A phenylalanine on a helix of the target lay at the heart of this binding site, with asparagines nearby offering hydrogen bonds. The target was a peptidase C39-like protein from Thermoanaerobacteraceae, or possibly one domain of it, and the binder was a 79-residue minibinder. All structures and effects on binding described here were computed rather than measured, and may be mistaken.

Target sequence: MIYYWDSHGYPNLVTTETSNQVIEKLATYMGTDSSGSTNVFNIIPGTIQYIKSKGYTNFDGYNLNPPTYYDIRNEIDNSRPLLLSVIGHPTYKNHTMTCVGYEYTTELGQITEKYVIVHDTWSSTPADVYITFDGTFKYADIFIP

Starting binder: MDYLRRDLENFLATARRYRDAGEDISELAEENAPLFAGAVDRWSDQHRANWPEYRRLLVELYEVTGERGFADLAARLRQ

Computed backbone of the complex, before any changes:
Amino acid sequence: MIYYWDSHGYPNLVTTETSNQVIEKLATYMGTDSSGSTNVFNIIPGTIQYIKSKGYTNFDGYNLNPPTYYDIRNEIDNSRPLLLSVIGHPTYKNHTMTCVGYEYTTELGQITEKYVIVHDTWSSTPADVYITFDGTFKYADIFIP
Amino acid sequence: MDYLRRDLENFLATARRYRDAGEDISELAEENAPLFAGAVDRWSDQHRANWPEYRRLLVELYEVTGERGFADLAARLRQ
């Protein structure tokens, strides 16, 4: 998320920081606990505090609990990645991922298979992973520059 | 910006939509109540003038969803 916006019009979001330093600063702002868990309602205000610490005061954000597929399409169609959290997913269990795209199929004019394209942060998977959008997608964090 | 107020307002709107559609929100409300408790603990002190509004939104969430965690949280924000 932060690196996307750093490369898309907000170049001061990462200045002297390594990737680990960005992660640590965000974790501090969001109140991430020692087990690496973060309350989804802390992500927006914590991330906005980080963005403000780098001099950008116009970013806004909100949560959708749960998101609809159309909410996701709308953000991606406006060139805005978003965070998606799954709860009880058969593969990811409880996990937060950056959504960078979507893809769907249709039959008889109806959407039949719905995918989100994510960066799941797992070293064993491709950068872009296709996941079926289903009821385990419980939370979305939307950022608007 | 008061993101806690916005998050409470958005979830209340979601809860009302579930109720109007006859959809069961019990699981979602049970999942969200402790998350809102944590958010109140972390962010509410920055917006003390908004505590009456947080209480009102939490009482409404309890009334719409039946989730007692919202009522308990509203009681914690009494002045």
């Amino acid at each position: 998320m932060i690196y996307y916006w750093d490369s898309h019009g907000y170049p001061n979001l990462v200045t002297t920081e390594t990737s680990n330093q960005v992660i640590e600063k965000l974790a501090t702002y969001m109140g991430t606990d020692s087990s690496g868990s973060t309350n989804v309602f802390n992500i927006i205000p914590g991330t906005i505090q980080y963005i403000k610490s780098k001099g950008y005061t116009n970013f806004d954000g909100y949560n959708l609990n749960p998101p609809t597929y159309y909410d996701i399409r709308n953000e991606i169609d406006n060139s805005r990645p978003l965070l998606l959290s799954v709860i009880g997913h058969p593969t990811y269990k409880n996990h937060t991922m950056t959504c960078v795209g979507y893809e769907y199929t249709t039959e008889l004019g109806q959407i039949t298979e719905k995918y989100v394209i994510v960066h799941d942060t797992w070293s064993s998977t491709p950068a872009d992973v296709y996941i079926t959008f289903d009821g385990t997608f419980k939370y979305a964090d939307i950022f608007i520059p | 910006m008061d993101y806690l107020r916005r998050d409470l307002e958005n979830f209340l709107a979601t809860a009302r939509r579930y109720r109007d559609a006859g959809e069961d929100i019990s699981e979602l409300a049970e999942e969200n109540a402790p998350l809102f408790a944590g958010a109140v603990d972390r962010w509410s002190d920055q917006h003390r003038a908004n505590w009456p509004e947080y209480r009102r939104l939490l009482v409404e969430l309890y009334e719409v969803t039946g989730e007692r965690g919202f009522a308990d949280l509203a009681a914690r924000l009494r002045q």

The binder met the target with two helices. On the first, Tyr3 rested against the target's Ile44, Pro45 and Ile48, Arg6 formed a salt bridge with its Asp60, and Asp7 touched the phenylalanine, Phe41. On the second, Leu35 and Phe36 also leaned on that ring, while Asn32, Arg42 and Trp43 made hydrogen bonds to the target. Each mutant was built from, and compared with, the best design so far, called the incumbent.

Leu35Gln, in the binder's second helix, left predicted binding about the same. Glutamine kept the backbone hydrogen bond to the target's Asn39 and the contact with Phe41. It gave up the target's Tyr139 but reached Val40 and hydrogen-bonded to its backbone, which may have balanced the loss. Leucine stayed.

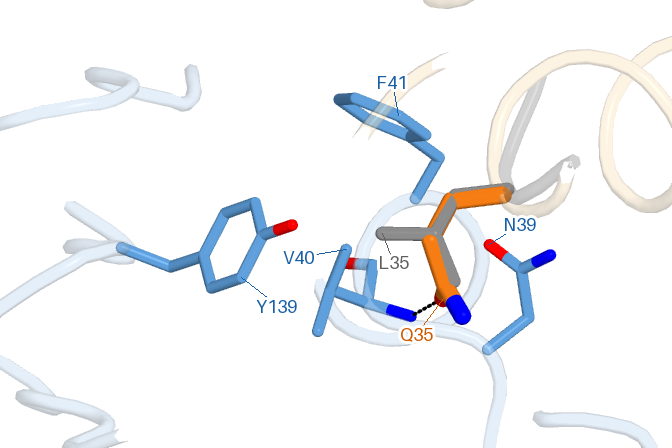
Leu35Gln, with the old side chain in gray, the new one in orange, and the target's Asn39, Val40, Phe41 and Tyr139 in blue. Each close-up shows one of several predicted models, with close polar atoms joined by dashes; the text goes by what most predictions agree on, which may be fewer bonds.

Glu27Ala also came out level in the prediction. This second-helix glutamate had only grazed the target's Lys138, and alanine made no lasting contact, so there was apparently little to lose. The edit was not kept.

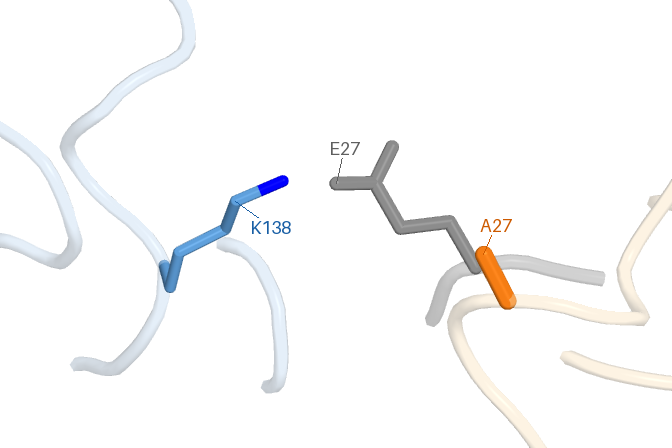
Glu27Ala beside the target's Lys138.

Met1Phe, at the binder's N-terminus, was predicted to impair binding and was dropped. Methionine had brushed the target's Asp60, whereas phenylalanine found no steady partner. So small a change in contacts did not explain the result.

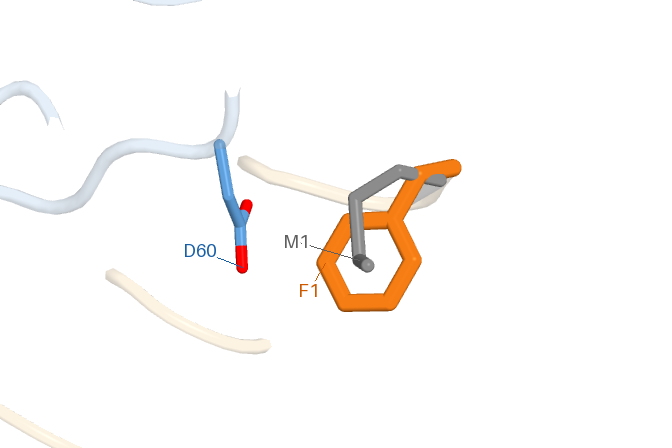
Met1Phe with the target's Asp60.

With Leu35Val, predicted affinity was lower. The backbone hydrogen bond to the target's Asn39 survived, as did contact with Phe41, but valine no longer nestled against Asn39 or Tyr139. Being short and branched close to the backbone, it probably lacked the reach that had let glutamine find a substitute partner. The incumbent kept its leucine.

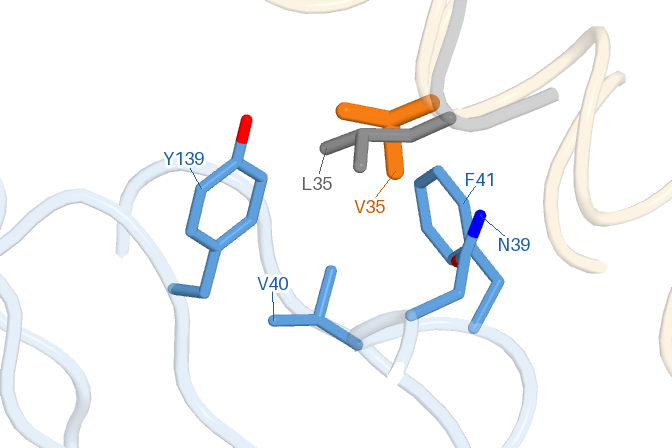
Leu35Val among the target's Asn39, Val40, Phe41 and Tyr139.

Gln46Leu made no appreciable difference to the prediction and was set aside. The glutamine, late in the second helix, had lain just within reach of the target's Gln49. Leucine engaged nothing consistently, suggesting that no hydrophobic surface was available to it there.

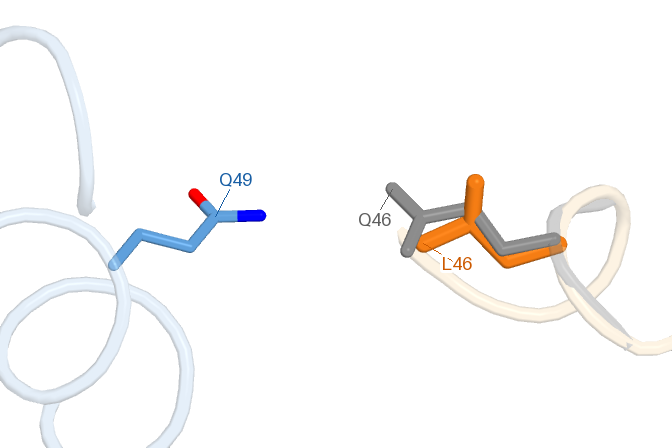
Gln46Leu near the target's Gln49.

A mutant combining Met1His, Leu35Tyr and Gly38Ile came out far behind in the prediction and was discarded. It could not be placed reliably on the target, so its contacts were unknown. In the incumbent, Met1 had skimmed the target's Asp60, while Leu35 and Gly38, a helical turn apart, both met its Asn39. Enlarging both may have crowded that surface, but no single edit could be blamed.

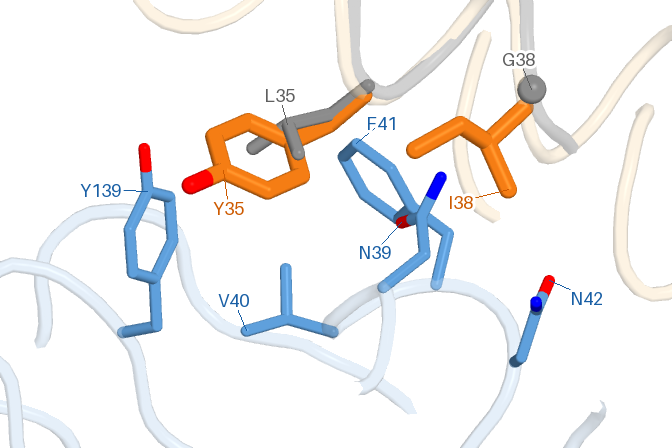
Leu35Tyr and Gly38Ile, laid onto the incumbent's pose, with the target's Asn39, Phe41, Asn42 and Tyr139.

Together, Arg6Gln, Asn10Lys and Arg42Ile were predicted to impair binding. Arg6 had paired with the target's Asp60 and bonded to the backbone of Gly61, and Arg42 had bonded to the backbone of Thr28 and Tyr29. Afterward, the binder's Gln6 and Lys10 lay against the target's Tyr62, which Asn10 had merely grazed, and Ile42 scarcely reached its Asn42. Losing the arginines' polar bonds was a plausible cost, although the edits were not separated. None was retained.

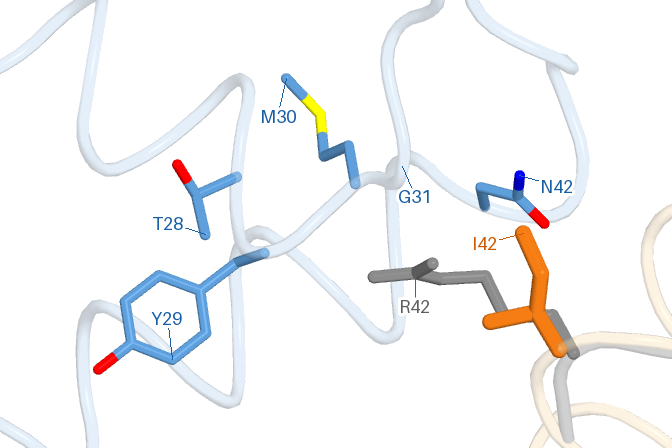
Arg42Ile with the target's Thr28, Tyr29 and Asn42.

Predicted affinity held steady with Gln46Ala, and the incumbent stood. Alanine, like leucine before it, lost the faint contact with the target's Gln49. That such different side chains fared alike implied that this position contributed little.

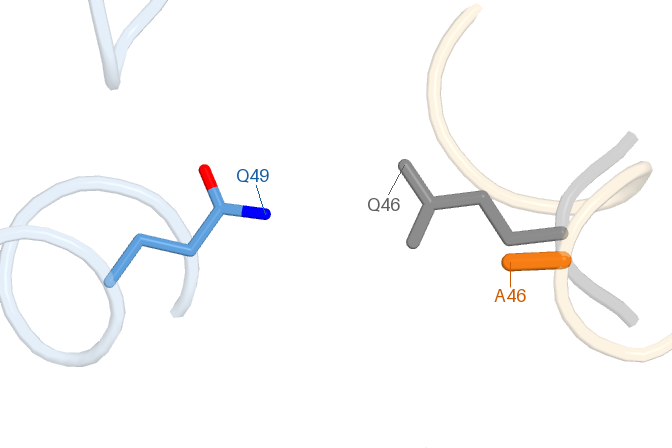
Gln46Ala beside the target's Gln49.

Asn10Gln, in the first helix, was neutral in the prediction and was not adopted. Lengthening the side chain by a methylene group shifted its glancing contacts from the target's Tyr62 and Asn63 to Asn63 and Leu64, without giving the amide a firm hydrogen bond.

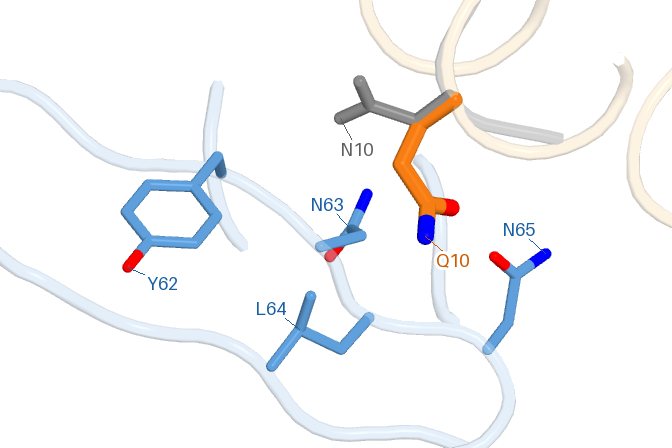
Asn10Gln alongside the target's Tyr62, Asn63, Leu64 and Asn65.

Leu28Gln, in the second helix, was predicted to improve binding, and this mutant became the incumbent. Leucine had rested on the target's Pro66. Glutamine kept that contact, added Asn65, and hydrogen-bonded to the backbone of the target's Lys138, something a hydrocarbon side chain cannot do. Elsewhere, the binder's Tyr18 settled against Pro66, and its Asn32 met the target's Phe41 and bonded to Tyr139. The new polar anchor may thus have seated its neighbors better as well.

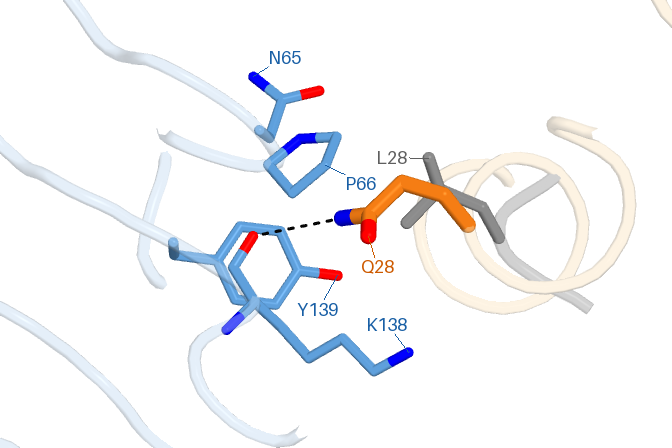
Leu28Gln among the target's Asn65, Pro66, Lys138 and Tyr139.

Glu31Ile, a turn further along that helix, came out ahead in the prediction and was carried forward. Glutamate had made only slight contact with the target's Ile87 and Tyr139, whereas isoleucine fitted against Ile87 and Lys138. A nonpolar side chain probably suited the target's isoleucine and the hydrocarbon stem of its lysine. Other contacts shifted too: the binder's Phe11 met the target's Asn65 and Gln28 gained a hydrogen bond to it, while Asp7 lost its bond to the target's Asn63.

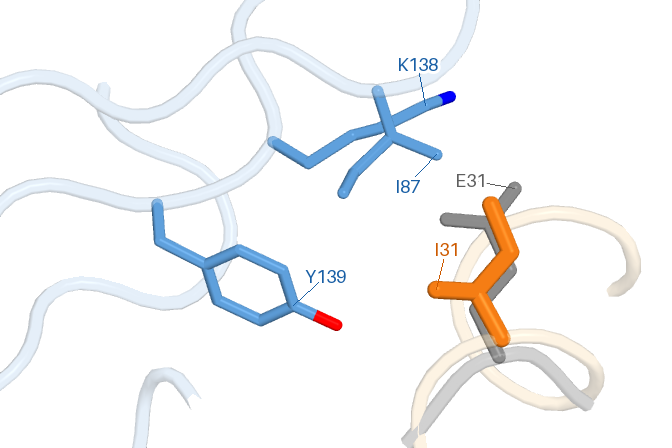
Glu31Ile with the target's Ile87, Lys138 and Tyr139.

Arg42Met neither raised nor lowered predicted affinity appreciably. Arginine's hydrogen bonds to the target backbone at Thr28 and Tyr29 gave way to methionine lying along Met30, Gly31 and Asn42. Close contact from another long, flexible side chain seemed to compensate for the polar bonds. Arginine remained.

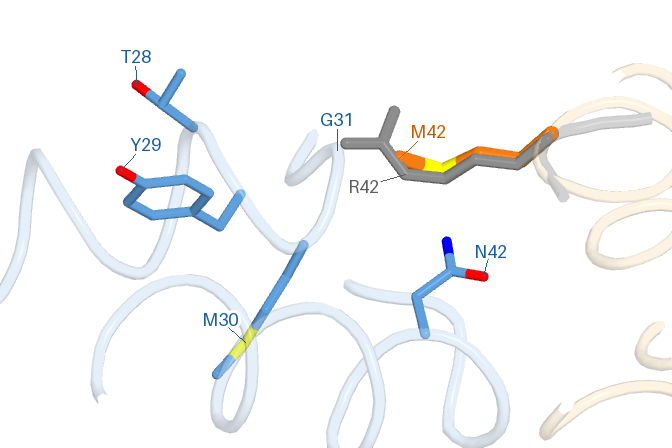
Arg42Met beside the target's Thr28, Tyr29, Met30, Gly31 and Asn42.

The mutant carrying Tyr18Phe, Glu27Tyr and Phe36Gly roughly tied with the incumbent in the prediction and did not replace it. Phe18 sat more fully on the target's Pro66 than tyrosine had. Glu27, which by now formed a salt bridge with the target's Lys138, yielded to a ring lying against that lysine. Gly36 almost lost the target's Phe41, although the binder's Asn32 gained contact with it, and Gln28 still touched the target's Asn65 but no longer bonded to it. Gains and losses may have cancelled.

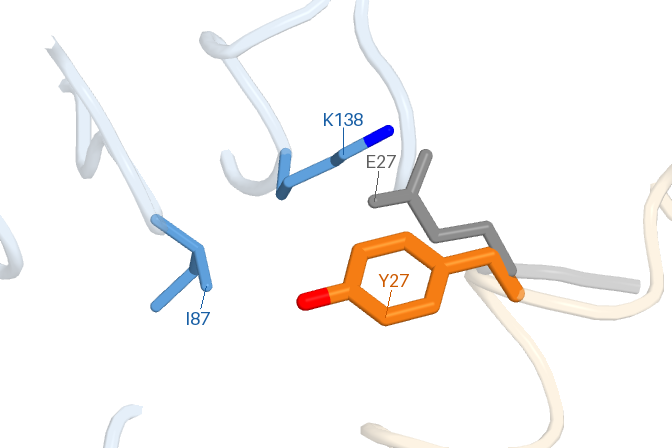
Glu27Tyr near the target's Ile87 and Lys138.

Predicted affinity was far lower with Gln28Ile, so glutamine stayed. Isoleucine retained only the target's Pro66, losing the hydrogen bonds to Asn65 and to the backbone of Lys138. New contacts from the binder's Asp7 and Ala39 did not make up for this. Both leucine and isoleucine had now trailed glutamine, which pointed to its amide, and probably the backbone bond, as the useful feature.

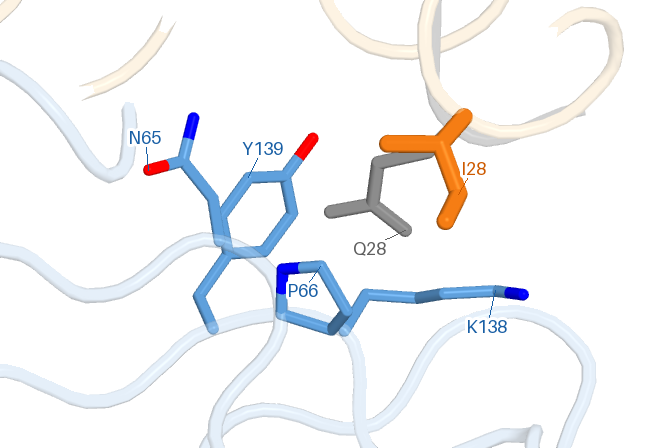
Gln28Ile with the target's Asn65, Pro66, Lys138 and Tyr139.

Tyr3Gly was predicted to impair binding severely and was rejected. In the incumbent, the tyrosine covered the target's Ile44, Pro45, Ile48 and Gly61 and hydrogen-bonded to Asp60. Glycine preserved none of this. Uncovering that hydrophobic patch was the likely cost, and glycine's flexibility may also have loosened the start of the first helix.

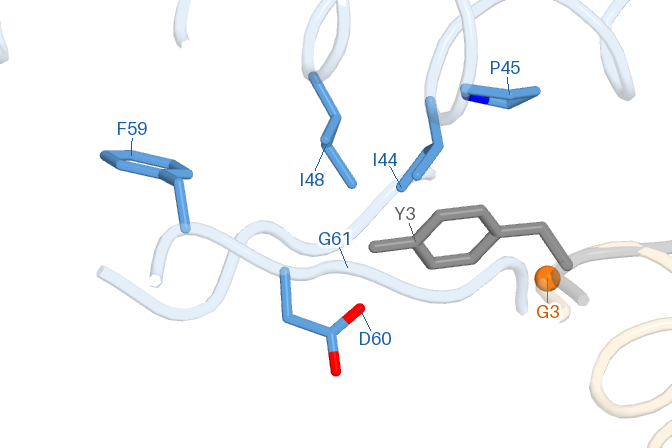
Tyr3Gly with the target's Ile44, Pro45, Ile48, Asp60 and Gly61.

Phe11Tyr, in the first helix, fell behind in the prediction and was not kept. Either ring lay against the target's Asn65, and the added hydroxyl gained no bond to the target. Meanwhile the binder's Gln28 lost its hydrogen bond to Asn65, and Ile31 parted from the target's Lys138. The hydroxyl may have disturbed these neighbors, though the evidence was indirect.

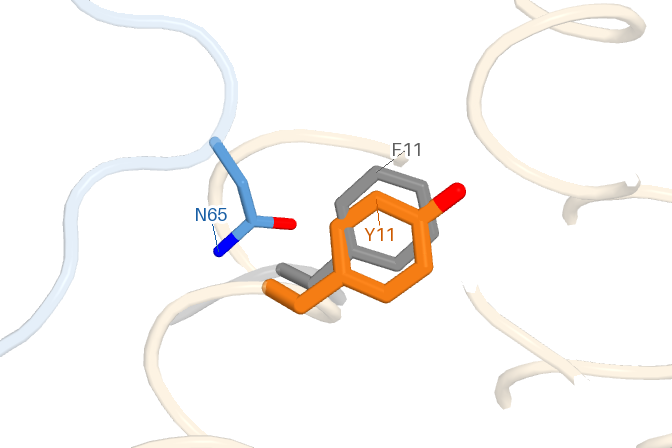
Phe11Tyr beside the target's Asn65.

With Arg5Leu, Asn32Asp and Phe36Met, predicted affinity was higher, and all three edits entered the incumbent. Position 5, in the first helix, had no lasting contact with the target before or after. Asp32 preserved asparagine's hydrogen bonds to the target's Asn65 and Tyr139 and added contact with Phe41, while Met36 took the old ring's place against Phe41. The binder's Asp7 regained its bond to the target's Asn63, although Phe11 left Asn65 and Gln28 ceased bonding to it. A closer fit around Phe41 was one possible explanation, but the credit could not be divided.

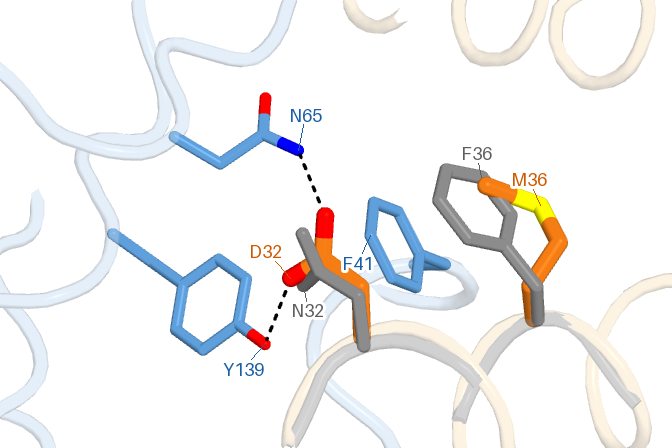
Asn32Asp and Phe36Met with the target's Phe41, Asn65 and Tyr139.

That mutant was the best design overall. It carried Arg5Leu, Leu28Gln, Glu31Ile, Asn32Asp and Phe36Met, came out far ahead of the starting binder in the prediction, and had a confidently modelled interface.

Final binder: MDYLLRDLENFLATARRYRDAGEDISEQAEIDAPLMAGAVDRWSDQHRANWPEYRRLLVELYEVTGERGFADLAARLRQ

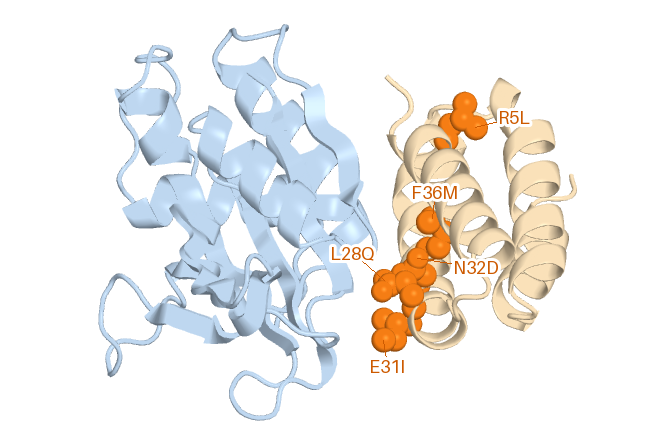
The final complex, with the target in pale blue, the binder in pale orange, and side chains that differ from the start as orange spheres.

Against this target, the predictions favored hydrophobic contact alongside well-placed hydrogen bonds. The clearest preferences were for tyrosine at binder position 3, covering the target's Ile44, Pro45 and Ile48; glutamine at 28, bonding to the backbone of its Lys138; and nonpolar isoleucine at 31, against its Ile87. Around the target's Phe41, they favored the reach of leucine or glutamine at 35, with aspartate at 32 and methionine at 36 supported only as part of a group. The binder's Arg6, Asp7 and Trp43 also carried the modelled interface but were never edited alone, while position 42 accepted arginine or methionine, and 46 was indifferent to the edits tried. The changes to avoid, by the same predictions, were removing the side chain at 3, placing a branched hydrocarbon at 28, shortening 35 to valine, and introducing phenylalanine at 1 or tyrosine at 11. Added bulk at 35 and 38, and replacement of the arginines at both 6 and 42, were suspect too, though only on the evidence of combined edits.